Changing a nanobody at the surface of an antibiotic biosynthesis monooxygenase

The target is an antibiotic biosynthesis monooxygenase from Actinomycetota, and the chain used here may be one domain of it: MPTLRIEHPITDYQTWRGAFDSFAPAREKAGVQQHRILLPVDDQQYVTVDLDFATIEAAQRFRAFLETTVWSDPDRAPALAGTPRTRILTPPDSDR
The binder is a nanobody, a single antibody domain of 112 residues, and its starting sequence was: EVQLVESGGGLVQAGGSLRLSCVASGIELSLYKIAWYRQPPGNERDWVATIHGKRIEYADSVKGRFTVSRDNAKNTLYLQMNSLEPEDTATYYCWDDFFEIWGQGTLVTVSS

Modelled complex:
Amino acid sequence: MPTLRIEHPITDYQTWRGAFDSFAPAREKAGVQQHRILLPVDDQQYVTVDLDFATIEAAQRFRAFLETTVWSDPDRAPALAGTPRTRILTPPDSDR
Amino acid sequence: EVQLVESGGGLVQAGGSLRLSCVASGIELSLYKIAWYRQPPGNERDWVATIHGKRIEYADSVKGRFTVSRDNAKNTLYLQMNSLEPEDTATYYCWDDFFEIWGQGTLVTVSS
């Protein structure tokens, strides 16, 4: 199961979480099966998010949506405080 | 369920004005790229205008006559149509690019 891993600095979690929640319909349409939100124990102004997809192509399309539509607009990403870093991850072949 | 519902269509004489509405439910309209299209009788749907964030673009055939606006509190997109011509007769639709959904359409008839 492919995972889009996203991490970036934030201004504060509550502002970030509000924006995250407002895109729940978009995550549903994009085929996000589940999400995980974690903060570093040593930096509460930084967020990590994993989004699980059925296919790599779905993960790629949603990443493009975030890059072109969400992260480029302060009204849609009001808590963004630095450049997002992303990876699309799969289990190793030996563990499948 | 994500839905778009158009209203405000009707019969108007050439030179007249109408304002169409597109009400969204299930999404915050301001977060997405939304467009107006129109389908003249017996023809294909033609692009009219798009709103994406603060940027609004118009087809050449409607520039200066049509204006798009958005009321976020009502989750509603408007199309103000001025100086209407018989060639503007069509069913008008709104379209959400991300969800790939159409409204039901509202008929505008412009008589000479």

Both chains are numbered sequentially as shown. The structures were modelled, and the effect of each sequence change was inferred from how favorably a structure prediction model judged the interface; nothing was measured, so whether any of these designs really binds is unknown.

The site on the target is mostly helical. S22, F23, P25, A26, K29, A30, F62, F65 and T69 lie in helices and form a largely greasy surface, while D73, D75 and R76 sit in loops and bring charge to one side. In the starting model, the nanobody met this site with two loops. From CDR1, binder I27 packed on target P25, L31 on S22 and F23, and Y32 on A26, while the backbones of S30 and L31 hydrogen-bonded to R76. From CDR3, binder F98 lay against A26, K29, F62 and F65, and F99 against P25 and K29. Mutations were then tried one after another, each on the best design so far.

The first variant carried D97→E, in CDR3. Its affinity, set against the starting design, was predicted to come out about even, so the starting design was kept. Neither the aspartate nor the glutamate made a steady contact with the target. The two side chains share a negative charge and differ only slightly in length, which probably explains why so little changed.

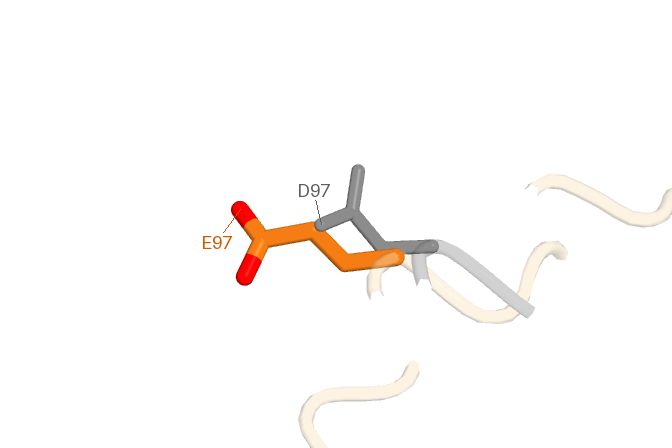
Close-up of D97→E, with the old side chain gray and the new one orange; no target residue, which would be blue, is close enough to be drawn. The close-ups each come from a single predicted structure, whose polar contacts are dashed; a bond that most other predictions lack is treated as absent in the text.

Next came G53→Y, in CDR2. With this mutation, predicted binding to the target would probably be compromised, and the variant was set aside. G53 had only grazed target R76, whereas Y53 packed on D73 and D75. More contact did not mean a better prediction here, perhaps because a bulky aromatic ring gains little from resting against two acidic residues.

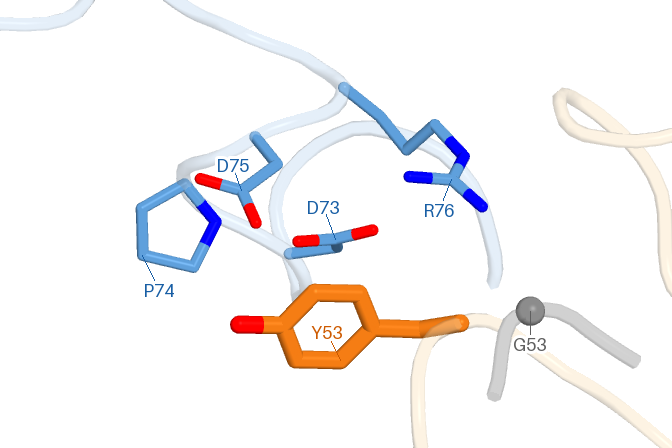
Close-up of G53→Y beside target residues D73, P74, D75 and R76.

L31→R changed a CDR1 residue in the middle of the interface. With it, the binder was predicted to hold the target less avidly than the best design so far, so L31 stayed. The leucine had packed on S22 and F23. The arginine still touched both, reached A19, and added side-chain hydrogen bonds to S22 and to the backbone of R76, while its own backbone kept its bond to R76. The likely cost was placing a charged side chain where a greasy one had faced F23.

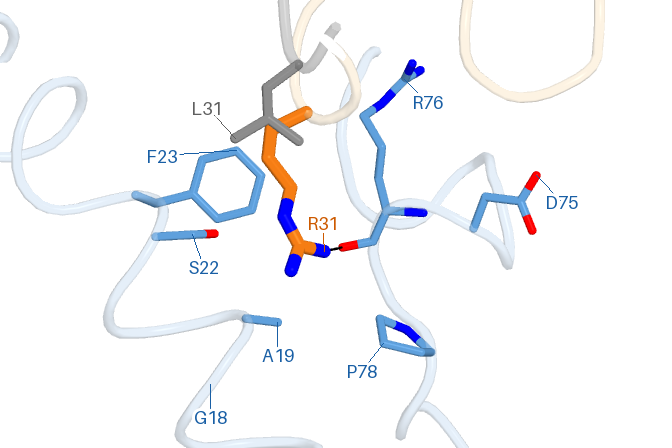
Close-up of L31→R, with target residues G18, A19, S22, F23, D75, R76 and P78 drawn.

Binder with F98→L, in CDR3: a far weaker predicted hit than the best design so far, and not carried forward. F98 had packed on A26, K29, F62 and F65. With leucine there, the model no longer placed the binder reliably, so the new contacts cannot be read. A plausible reason is that leucine lacks the flat aromatic ring that had met F62 and F65.

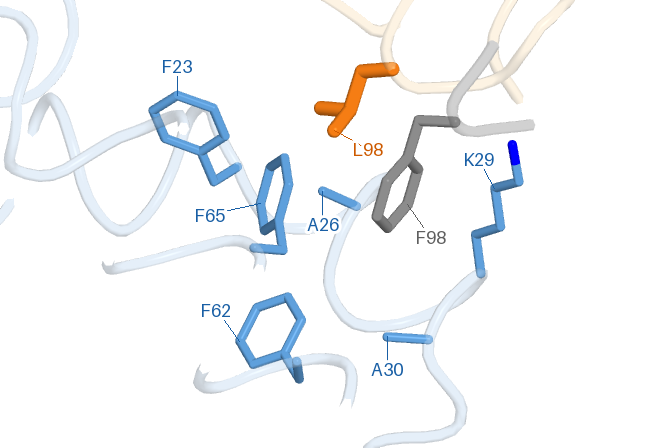
Close-up of F98→L at the target surface formed by F23, A26, K29, A30, F62 and F65.

K54→R exchanged one positively charged CDR2 residue for another. The affinity of this variant, set against the best design so far, was expected to come out about even, and K54 was retained. The lysine had made only slight contact with target D75, while the arginine formed a salt bridge with it. Since both side chains carry the same charge, the swap may have offered little that was new.

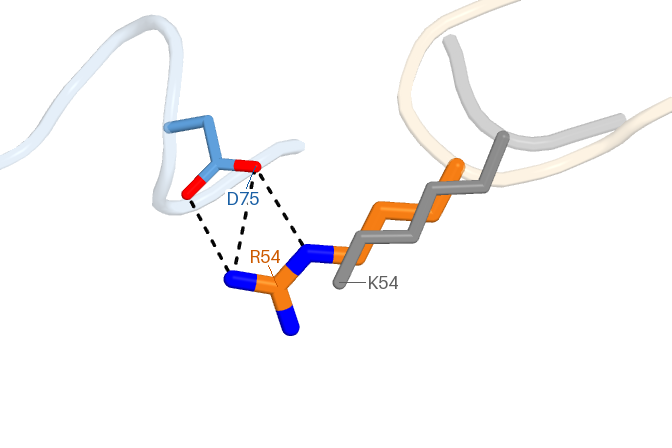
Close-up of K54→R near target residue D75.

F99→H was made at the neighboring CDR3 phenylalanine. Predicted binding would probably be badly compromised by it, and the variant was dropped. F99 had packed on P25 and K29; with histidine, the model gave no trustworthy placement. Histidine is also aromatic, but it is more polar and can carry a positive charge, which may suit a spot between a proline and a lysine poorly.

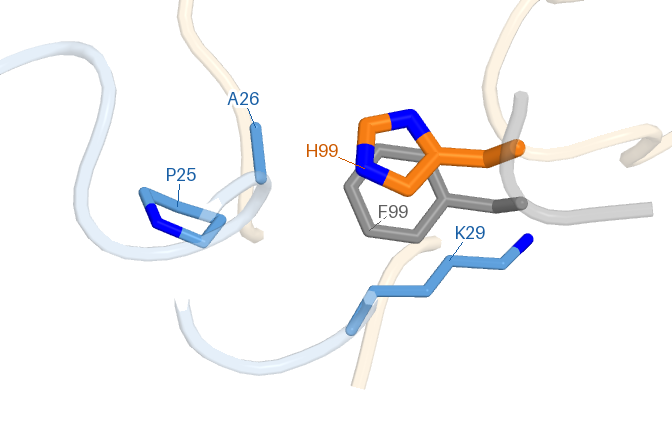
Close-up of F99→H with target residues P25, A26 and K29.

L31→F returned to the CDR1 leucine, this time with a larger greasy side chain. The variant's predicted affinity was lower than that of the best design so far, so L31 was kept again. F31 packed on F23 and R76 but lost the leucine's contact with S22. The backbone hydrogen bond to R76 remained, and binder E100 gained a salt bridge with K29. Those additions did not rescue the prediction; the ring may simply be too bulky for this spot.

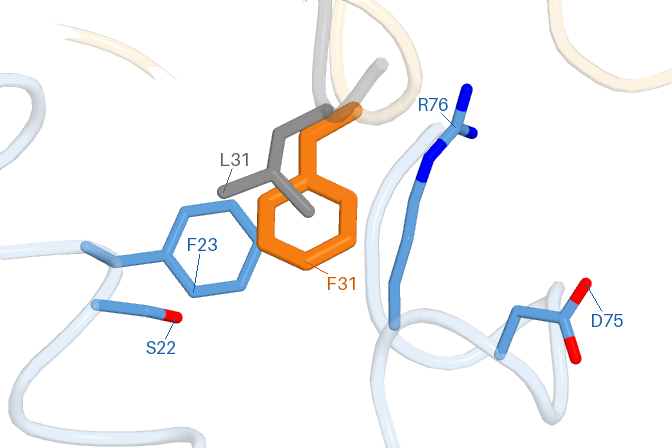
Close-up of L31→F with target residues S22, F23, D75 and R76.

Binder with S30→H, in CDR1: a stronger predicted hit than the best design so far, which it replaced. The backbone hydrogen bond from residue 30 to R76 was present both before and after, and the histidine side chain made no listed contact of its own. The one visible gain was next door, where L31 now also packed on R76. That may have helped, but the contacts do not settle the cause.

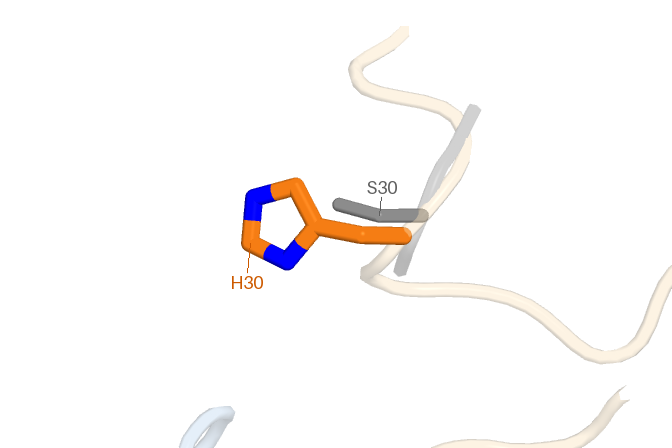
Close-up of S30→H, with no target residue close enough to be drawn.

I34→M, also in CDR1, was added to the design carrying H30. The affinity of this variant, set against that design, was predicted to come out ahead, and M34 was carried forward. Neither isoleucine nor methionine had a steady contact with the target, so the interface does not explain the gain. An indirect effect through the binder's own packing is possible, but that is a guess.

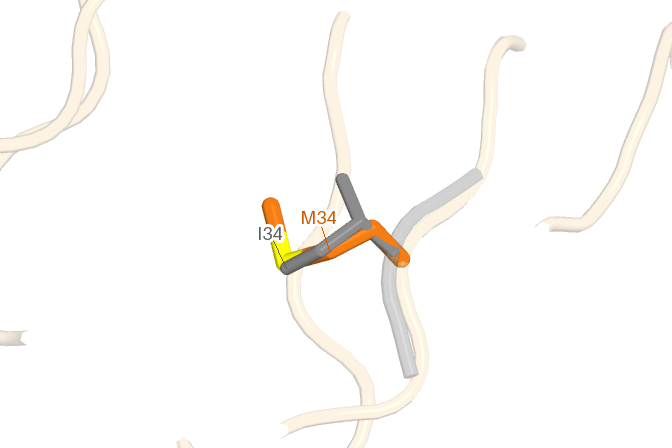
Close-up of I34→M, which has no target residue near enough to be drawn.

Y32→I was tried on this updated design. Were the mutation made, predicted binding would probably be severely compromised, and Y32 was kept. In the updated design, Y32 packed on F23, A26 and F65, and its backbone hydrogen-bonded to R76. The model gave no dependable placement for the variant. Isoleucine is greasy but has no aromatic ring, which may be what this part of the site misses.

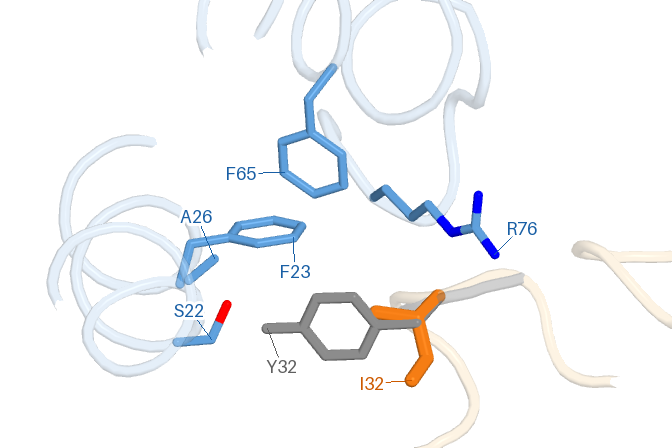
Close-up of Y32→I, with the variant laid onto the earlier design's pose beside target residues S22, F23, A26, F65 and R76.

E57→D shortened an acidic side chain in CDR2. With it, the binder was predicted to bind the target about as before, and E57 was left in place. Neither residue had a steady contact with the target, and the charge was unchanged, so a flat result is unsurprising.

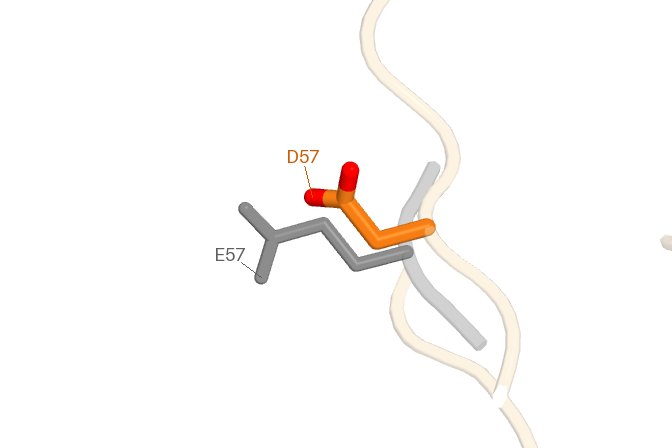
Close-up of E57→D, with no target residue close enough to be drawn.

Binder with Y32→M: a far weaker predicted hit than the best design so far, and not adopted. Methionine is long, flexible and greasy, yet the model again failed to place the binder with confidence. As with isoleucine, the missing aromatic ring is the likeliest simple reason.

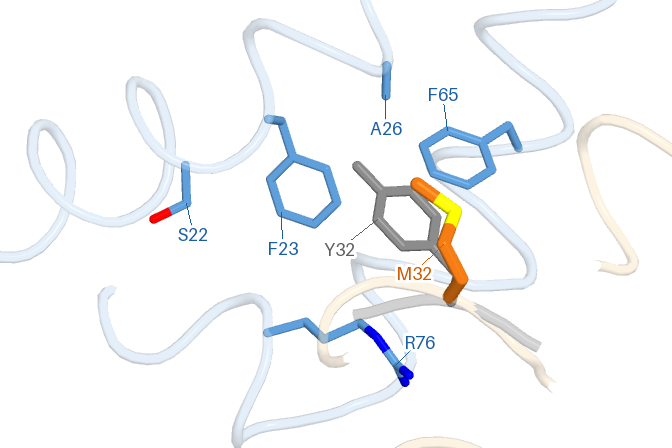
Close-up of Y32→M with target residues S22, F23, A26, F65 and R76.

F98→I tested another aliphatic side chain at the CDR3 position that faces A26, K29, F62 and F65. The affinity of this variant, set against the best design so far, was predicted to come out far behind, and F98 remained. Once more there was no reliable placement to read contacts from. Isoleucine, like leucine, is greasy but not aromatic, so greasiness alone appears insufficient here.

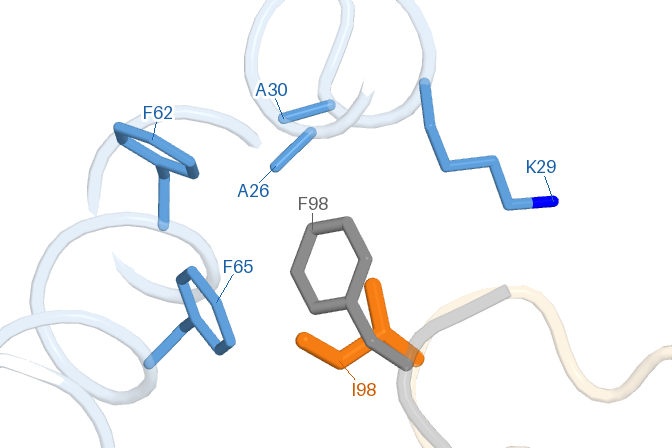
Close-up of F98→I, with the variant laid onto the earlier design's pose beside target residues A26, K29, A30, F62 and F65.

K54→R was then repeated, now alongside H30 and M34. Predicted binding would probably be left about the same, and K54 stayed. The contacts told the same story as before: a slight touch on D75 became a salt bridge. In both backgrounds, the model seemed to place little value on exchanging one positive charge for another.

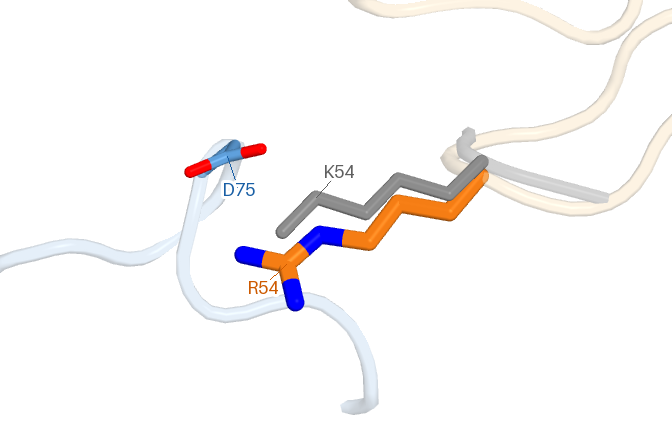
Close-up of K54→R near target residue D75, in the updated design.

H52→D altered a CDR2 residue facing the charged side of the site. With it, the binder was predicted to bind the target more avidly than the best design so far, and D52 was carried forward. H52 had packed on T69 and hydrogen-bonded to R76. D52 gave up the packing on T69 and formed a salt bridge with R76. Pairing a negative side chain with a positive one probably suited this spot better.

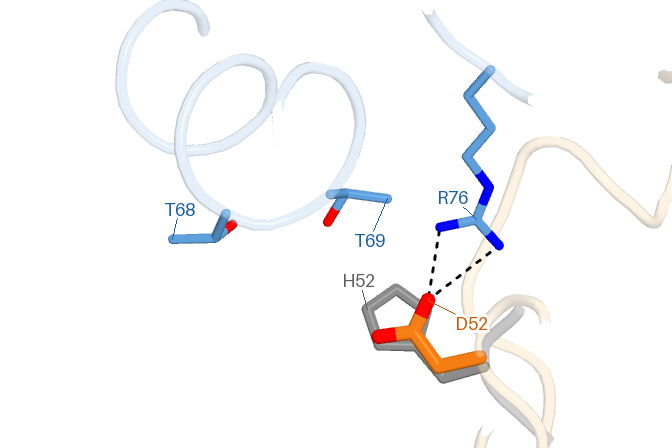
Close-up of H52→D with target residues T68, T69 and R76.

Binder with H30→Y: a predicted hit comparable to the best design so far, so H30 was kept. The backbone hydrogen bond to R76 survived the change, and L31 again gained packing on R76. Since that extra packing brought no clear benefit here, it is a doubtful explanation for the earlier gain with histidine.

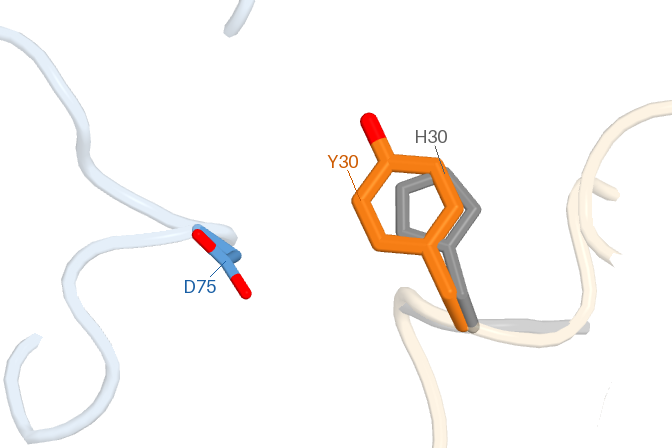
Close-up of H30→Y with target residue D75.

G53→E put an acidic side chain in CDR2 where G53 had only brushed D73 and R76. The affinity of this variant, set against the best design so far, was predicted to come out behind, and G53 was kept. E53 hydrogen-bonded to S72 and packed on D73, and L31 gained packing on R76. However, the glutamate also brought its negative charge close to that of D73, and this repulsion probably outweighed the gains.

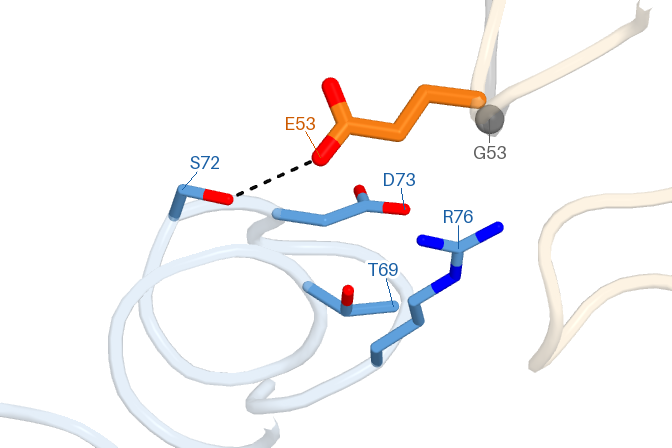
Close-up of G53→E with target residues T69, S72, D73 and R76.

The overall best design therefore carried S30→H, I34→M and H52→D, and was predicted to bind far better than the starting design: EVQLVESGGGLVQAGGSLRLSCVASGIELHLYKMAWYRQPPGNERDWVATIDGKRIEYADSVKGRFTVSRDNAKNTLYLQMNSLEPEDTATYYCWDDFFEIWGQGTLVTVSS

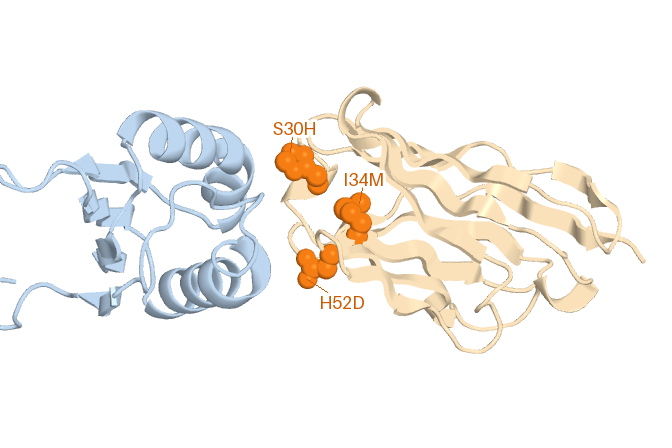
The whole final complex, with the target pale blue, the binder pale orange, and the side chains that differ from the start shown as orange spheres.

What the predictions favor for this target is an aromatic core with a well-placed charge at its edge. Binder positions 32, 98 and 99 carry much of the greasy part of the interface. Y32 and F98 should stay aromatic, since the aliphatic replacements tried at each fared far worse. F99 should stay too, although only histidine was tested there, so the lesson is narrower: being aromatic was not enough. Position 31 favors leucine, a mid-sized greasy residue, over a charged arginine or a bulkier phenylalanine.

Near R76, an acidic side chain at position 52 is favored over histidine, while the backbone of CDR1 supplies further hydrogen bonds. Position 53 is best left as glycine, because both larger residues tried there, tyrosine and glutamate, met the acidic stretch around D73 and did worse. At position 54, lysine and arginine look interchangeable. So do aspartate and glutamate at positions 57 and 97, away from steady contact. Histidine at position 30 was favored over serine and matched by tyrosine, and methionine at 34 over isoleucine, but the contacts explain neither gain well. The broader caution is that added contacts did not reliably improve the prediction: what seemed to matter more was whether the side chain's size and charge suited the target residues beside it.